The starting design is a nanobody that sits against a stretch of strands on its target, the OB fold domain of an Ssb-like single-stranded DNA binding protein from an unclassified Candidatus Bathyarchaeota archaeon. All the structures here are models, so read every effect on binding as a prediction.

Target sequence: MKKVSLKAEVLEIAKPMLVFTRFGNYATVTNALIADKTGQIKLCLWNEQIDSISIGDTIQIENASISTFRGERQLRIGKKGILHSVESMIAN

Starting nanobody: QVQLVESGGGLVQAGGSLRLSCAASGSISRFLLVGWYRQAPGKQRELVAAIIKDTIKDYADSVKGRFTLSRDNAKNTVYLQMNSLKPEDTAVYYCNVMRSRQYWGQGTQVTVSS

Folding the sequences together gives this model.
């Protein structure tokens, strides 16, 4: 499985959906559309990850996995992955 | 932020009943899910009962017919009525609510003796 790291801007965050997982619990999931100067990609966010970013943020992603769903590439942040907002002051 | 406080746990003999309450703090405009999970020592936490989108009730098979989940929206409180308790119902019971984020209580111990 390929792992990627990138910095990108959050363009959109879809309304979260409730799903029942194979581990016997409910979770929330959504996609964010993120972009850098080379293109756009969807980022799959789970639970508290959804609240950790906002539209317009610059985010740093490390050790994310790439997958394809219905012909679209998307990123997923697993156990070893890192997601955080990079604070941007004056250069916004 | 939502704080959840469980109450109503304790020691009860098999065949007995308990009513658990979970009081939520703060202003909560929408919950996608409100419910209860439980965890016995050495076991994974498991769903006990949930109300989904205000209408769908989902119960674990092991508690169907014995437990009843309800909510009082005016009091921001969720109730779990537990009847015909069995020793295997012994666990820490956790209140859970979900929107885009999950919130959990600290748990209340239920111990059912034979």
């Amino acid at each position: 499985m390929k792992k990627v790291s990138l910095k990108a801007e959050v363009l959109e965050i879809a309304k979260p959906m409730l799903v029942f997982t194979r581990f016997g619990n409910y979770a929330t999931v959504t996609n964010a559309l993120i972009a850098d100067k080379t293109g756009q990609i969807k980022l799959c966010l789970w639970n508290e990850q959804i609240d950790s970013i906002s539209i317009g943020d610059t985010i740093q992603i490390e050790n994310a996995s790439i997958s394809t769903f219905r012909g679209e590439r998307q990123l997923r942040i697993g156990k070893k992955g890192i997601l955080h907002s990079v604070e941007s002051m004056i250069a916004n | 932020q939502v704080q959840l406080v469980e109450s109503g746990g304790g020691l009860v003999q098999a065949g007995g009943s308990l009513r658990l309450s979970c009081a939520a703090s703060g202003s909560i405009s929408r919950f996608l899910l409100v419910g209860w999970y439980r965890q016995a020592p050495g076991k994974q936490r498991e769903l006990v009962a949930a109300i989904i989108k205000d209408t769908i009730k989902d119960y674990a098979d092991s508690v169907k017919g014995r437990f009843t989940l309800s909510r009082d929206n005016a009091k921001n409180t969720v109730y779990l009525q537990m009847n015909s308790l069995k020793p295997e119902d012994t666990a820490v019971y956790y209140c859970n609510v979900m929107r885009s984020r999950q919130y959990w209580g600290q748990g209340t111990q239920v111990t059912v003796s034979s």

Numbering runs sequentially along each chain, with no antibody scheme. The binder's L32 and L33 in CDR1 rest on target L18, while L33, framework L47 and CDR2's I52 gather around target Y26. Binder D58 hydrogen-bonds to that tyrosine, and Y37 bonds to its backbone while touching target N25.

In CDR3, M98 lies across target L18, Y26, A27 and T28. S100 touches target P16 and hydrogen-bonds to T28 and D51, and R101 forms a salt bridge with D51. This design is the current lead as we begin.

Q: What happens with M to F at position 98 and R to N at position 101?

A: Computed binding goes down, and the variant finds no dependable pose. Phenylalanine puts a rigid ring where flexible M98 lay across the target's strands, and neutral asparagine cannot form the salt bridge to target D51. Either could be responsible, and the current lead stays.

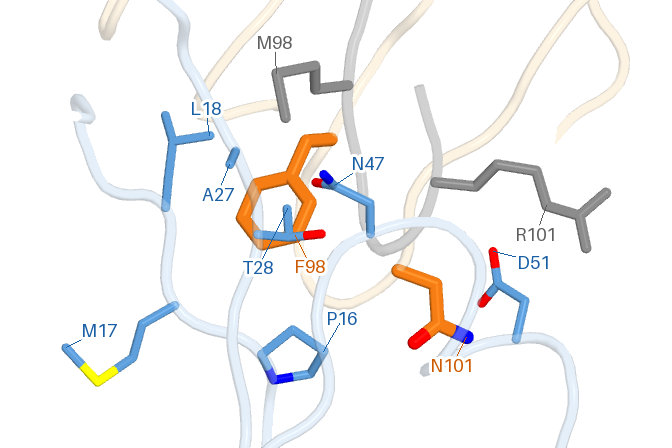
M to F at 98 and R to N at 101 near target L18, T28 and D51, with old side chains in gray, new ones in orange and target residues in blue. Dashes in these pictures mark polar contacts in a single prediction; the text counts only contacts that most of the models share.

Q: How about L to F at position 32, L to I at position 33 and M to V at position 98?

A: This is expected to be a weaker binder, and it is set aside. All three original side chains touched target L18, and L33 and M98 also met Y26. The replacements are still hydrophobic, so shape may be the difficulty, but their placement is too uncertain to tell.

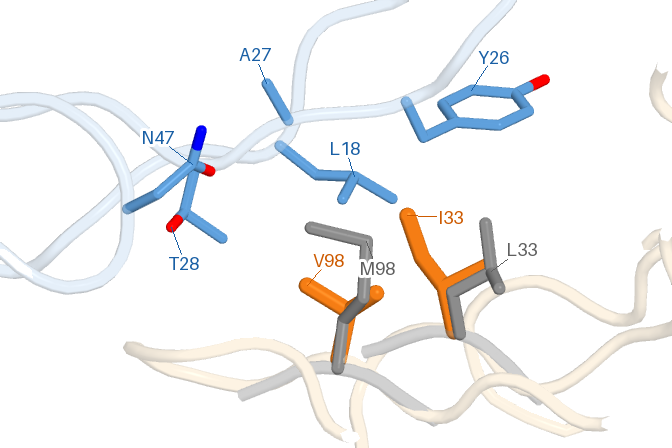
M to V at 98 and L to I at 33, laid onto the earlier pose beside target L18, Y26 and T28.

Q: What does Q to L at position 102 do on its own?

A: It is predicted to be harmful, so the glutamine stays. This CDR3 residue only grazed target Y26, A27 and N47, yet with leucine the model cannot place the binder reliably. Losing a polar amide at the interface's edge may matter, though such light contacts do not explain the result.

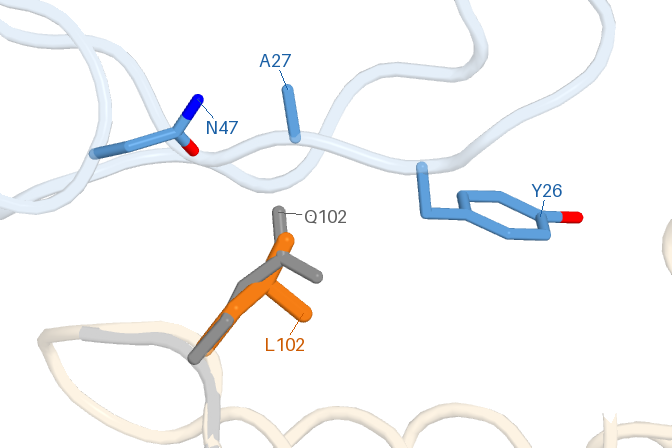
Q to L at 102, overlaid on the earlier pose near target Y26, A27 and N47.

Q: And S to G at position 100?

A: Predicted affinity rises, and this becomes the current lead. Glycine gives up serine's contact with target P16 and its hydrogen bond to D51, but keeps the backbone bond to T28. Binder R101 now bonds to D51 through its backbone, I52 reaches target L18, and M98 slips off L18. Glycine's backbone freedom may let CDR3 settle more comfortably.

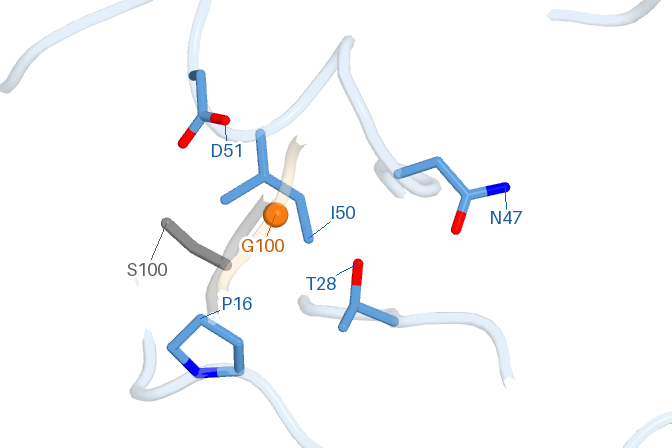
S to G at 100, with target P16, T28 and D51 nearby.

Q: What comes of L to F at position 33, D to E at position 58 and G to T at position 100?

A: The trio is predicted to destabilize the complex and is dropped. It enlarges a side chain lying against target L18 and Y26, lengthens the acid that bonded to Y26, and puts a branched residue where the backbone met T28. No convincing pose emerges to show which change is at fault.

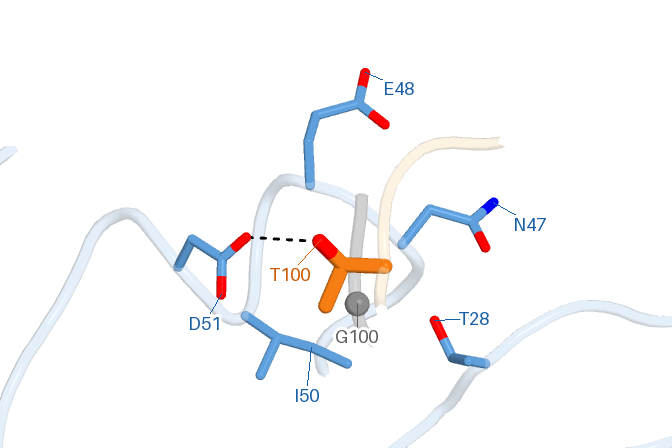
G to T at 100 among target T28, N47, I50 and D51.

Q: How does the design respond to R to A at position 99 and R to W at position 101?

A: Computed binding goes down sharply, with no settled pose, and neither mutation is kept. R99 only brushed target P16, T28 and D51, whereas R101 lay against E48 and bonded to D51. Removing both positive charges and setting a bulky ring beside those acids is plausibly a poor match.

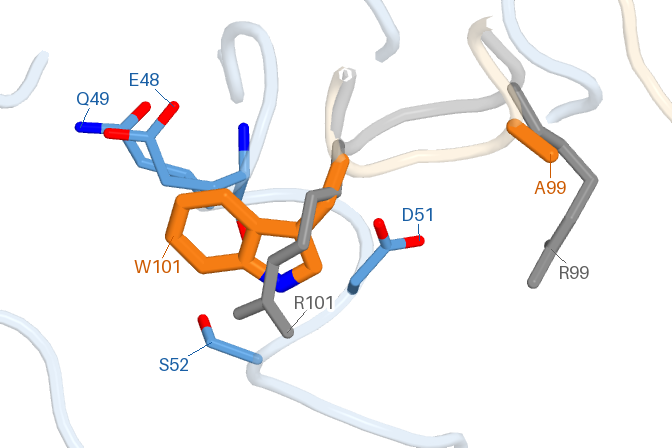
R to W at 101 and R to A at 99, superimposed on the earlier pose by target E48 and D51.

Q: What about G to F at position 100 with R to K at position 101?

A: The pair is predicted to be harmless but no real help, so the current lead holds. F100 spreads over target P16, T28, N47, I50 and D51, and binder M98 and Q102 gain contacts too. However, the backbone bonds from positions 100 and 101 vanish, K101 hardly reaches target E48, and CDR1 loses some grip on P16 and L18. There is room for a ring here, but the gains and losses seem to cancel.

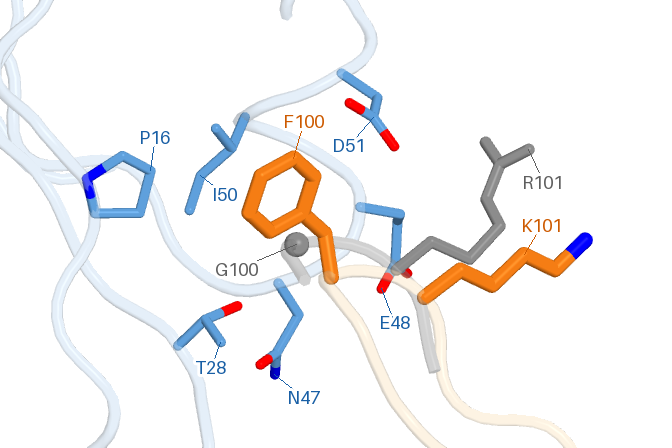
G to F at 100 and R to K at 101, alongside target P16, T28, E48 and D51.

Q: Where do L to H at position 32, M to W at position 98 and G to H at position 100 take us?

A: Predicted affinity falls steeply, and the variant is discarded. L32 covered target P16 and L18, a nonpolar patch that may suit histidine poorly. Tryptophan adds bulk where M98 met Y26 and A27, and another ring replaces the glycine at T28. Crowding is a reasonable guess, though there is no trustworthy pose to confirm it.

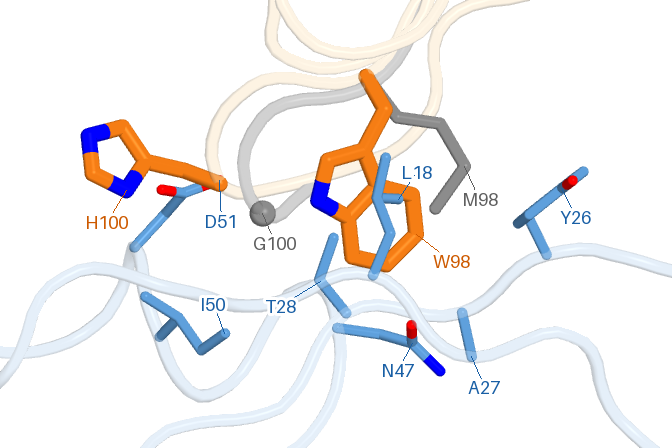
G to H at 100 and M to W at 98, placed on the earlier pose near target Y26, A27 and T28.

Q: What follows from I to L at position 52 and R to T at position 101?

A: Together they are predicted to stabilize the complex, and both carry forward. L52 meets target L18 and Y26 just as isoleucine did. T101 keeps the contact with E48 and the backbone bond to D51, and adds a side-chain hydrogen bond to D51. Binder R99 now touches P16 and takes over the backbone bond to T28 from G100. A short hydroxyl seems well suited to the aspartate, although the mutations are not tested separately.

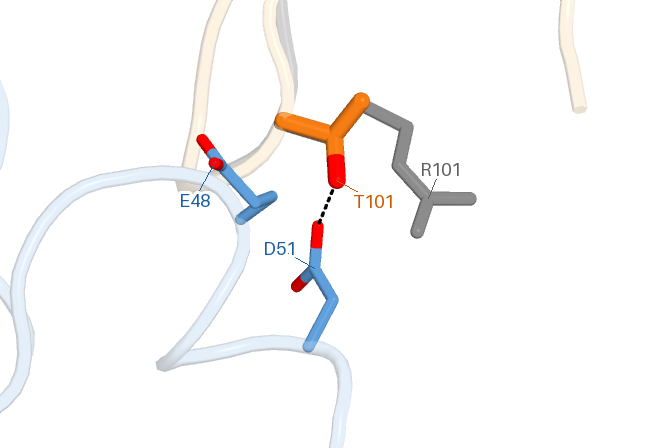
R to T at 101 next to target E48 and D51.

Q: What is the effect of L to I at position 32, L to F at position 33 and K to N at position 53?

A: Computed binding goes up, making this the current lead. I32 keeps target P16 and L18 and extends to T28, while F33 holds both L18 and Y26. N53, like the lysine before it, only skims L18. The backbone bond to T28 passes back from R99 to G100. CDR1 may now fit the hydrophobic surface better, and F33, part of an earlier losing variant, is evidently acceptable in this company.

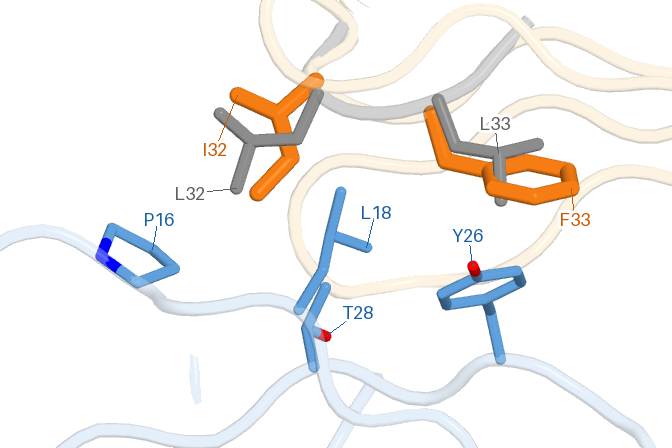
L to I at 32 and L to F at 33 against target P16, L18, Y26 and T28.

Q: How do L to R at position 52 and G to N at position 100 fare?

A: The variant is expected to be a much weaker binder and is not kept. R52 retains target L18 and Y26 and adds a hydrogen bond to Y26. N100 bonds to T28 and D51 and touches N47 and I50. Meanwhile, binder I32 and R99 both lose target P16, and T101 loses its backbone bond to D51. The new bonds may not repay those losses, or the cost of putting a charge against a greasy patch.

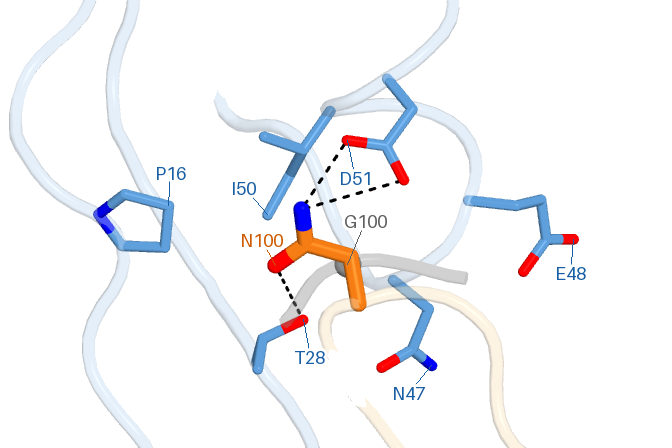
G to N at 100, surrounded by target T28, N47, I50 and D51.

Q: What if we make I to L at position 32 and G to D at position 100?

A: The pair is predicted to be very harmful and is dropped, with the binder's position left uncertain. I32 touched target P16, L18 and T28, and leucine covered much of that ground in earlier leads. Suspicion therefore leans toward aspartate, which replaces the glycine bonded to T28 and brings negative charge near target E48 and D51.

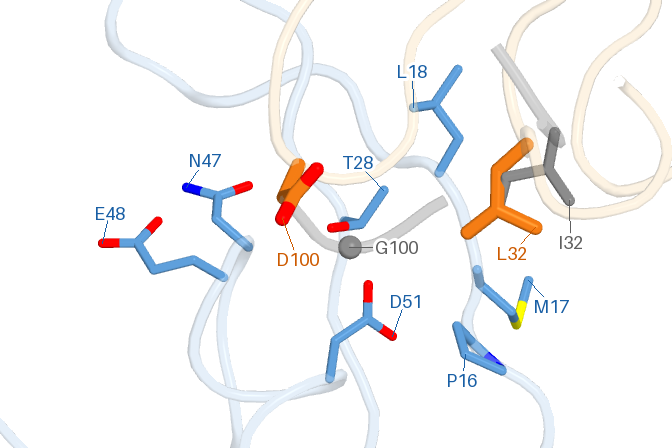
I to L at 32 and G to D at 100, with target P16, L18, T28 and D51.

Q: What do L to H at position 52, R to L at position 99 and T to N at position 101 produce?

A: Predicted affinity falls a long way, so the current lead stands. The mutations alter L52's hydrophobic contact with target L18 and Y26, R99's contact with P16, and the hydroxyl that T101 offered D51. With no reliable pose, the blame cannot be divided.

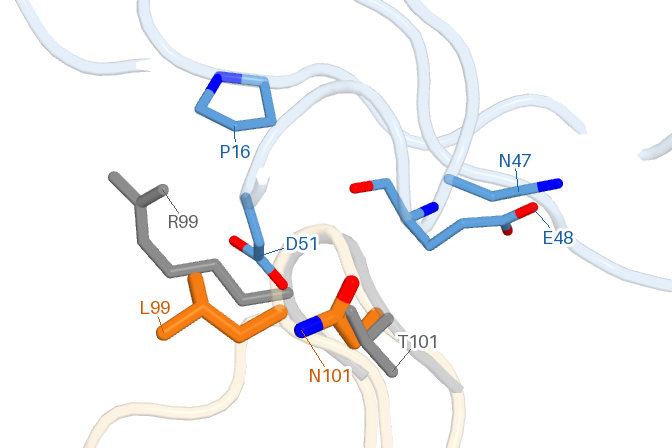
T to N at 101 and R to L at 99, mapped onto the earlier pose near target P16, E48 and D51.

Q: And V to L at position 34 with M to A at position 98?

A: This is expected to be a stronger binder, and it takes over as the current lead. Position 34 has no consistent target contact before or after. A98 keeps target Y26 but lets go of A27 and T28. Around it, binder I32 trades T28 for M17, L52 reaches F20, and Y37 leaves N25 and moves its hydrogen bond from the backbone of Y26 to that of G24. The smaller side chain may let the binder reseat, though L34 could contribute from within the fold.

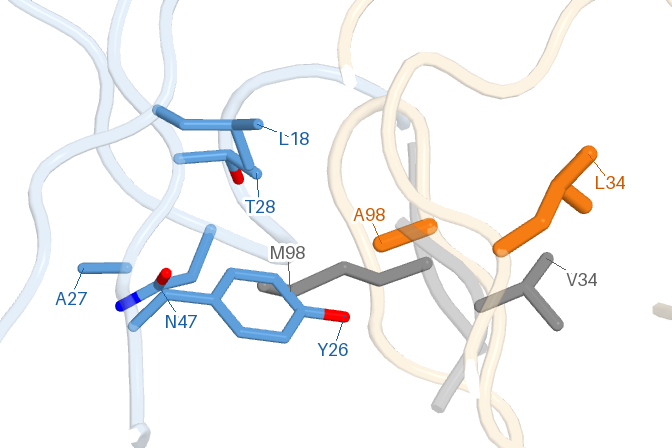
M to A at 98 and V to L at 34, shown with target L18, Y26, A27 and T28.

Q: What does I to M at position 32 do alone?

A: Computed binding goes down, and isoleucine stays. Methionine still touches target P16 and L18, but exchanges M17 for K15. A compact, branched side chain probably fits this spot more snugly than a long, flexible one.

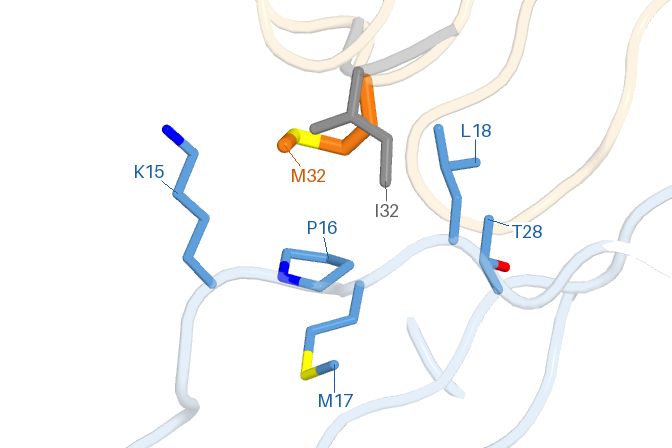
I to M at 32 beside target K15, P16, M17 and L18.

Q: How about N to M at position 96 and G to T at position 100?

A: These are predicted to destabilize the complex severely, and neither is adopted. N96 both lay against target Y26 and hydrogen-bonded to it, a bond methionine is poorly equipped to replace. Threonine may also restrict the backbone that G100 presented to T28. The model gives no firm pose to separate these possibilities.

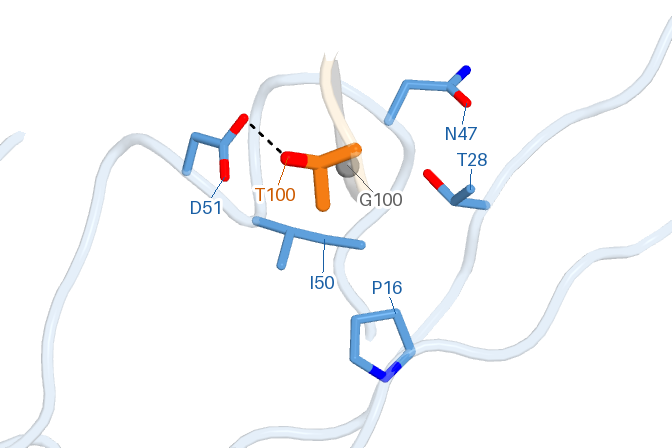
G to T at 100 near target P16, T28, N47 and D51.

The best design overall is the lead that gained L34 and A98, and it also carries I32, F33, L52, N53, G100 and T101. Its computed binding is far better than that of the start, and its interface is modeled with confidence.

Final nanobody: QVQLVESGGGLVQAGGSLRLSCAASGSISRFIFLGWYRQAPGKQRELVAAILNDTIKDYADSVKGRFTLSRDNAKNTVYLQMNSLKPEDTAVYYCNVARGTQYWGQGTQVTVSS

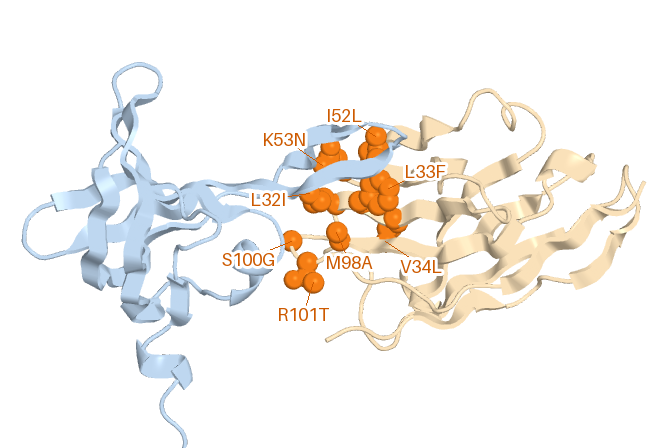
The whole final complex, with the target in pale blue, the binder in pale orange and side chains that differ from the start as orange spheres.

So what does this target want? The predictions favor hydrophobic cover for its P16, M17, L18 and F20, supplied by binder I32, F33 and L52, with R99 also touching P16. Target Y26 is the hub, met by F33, a small A98, and the hydrogen-bonding amides N96 and Q102. Along the framework, binder Y37 and L47 meet target G24, Q44 rests on F23, and R45 bonds to N25. In CDR3, the models favor glycine at 100, bonding through its backbone to target T28, and threonine at 101, touching E48 and bonding to D51 without any need for a salt bridge.

The clearest things to avoid are methionine at 32 and leucine at 102, each predicted to be harmful alone. Large rings at 98, charged or polar residues at 52, and T, H, N or D at 100 also look unfavorable, though they appear only alongside other mutations. Overall, the predictions favor a close fit that preserves the backbone hydrogen bonds over one that simply adds contacts.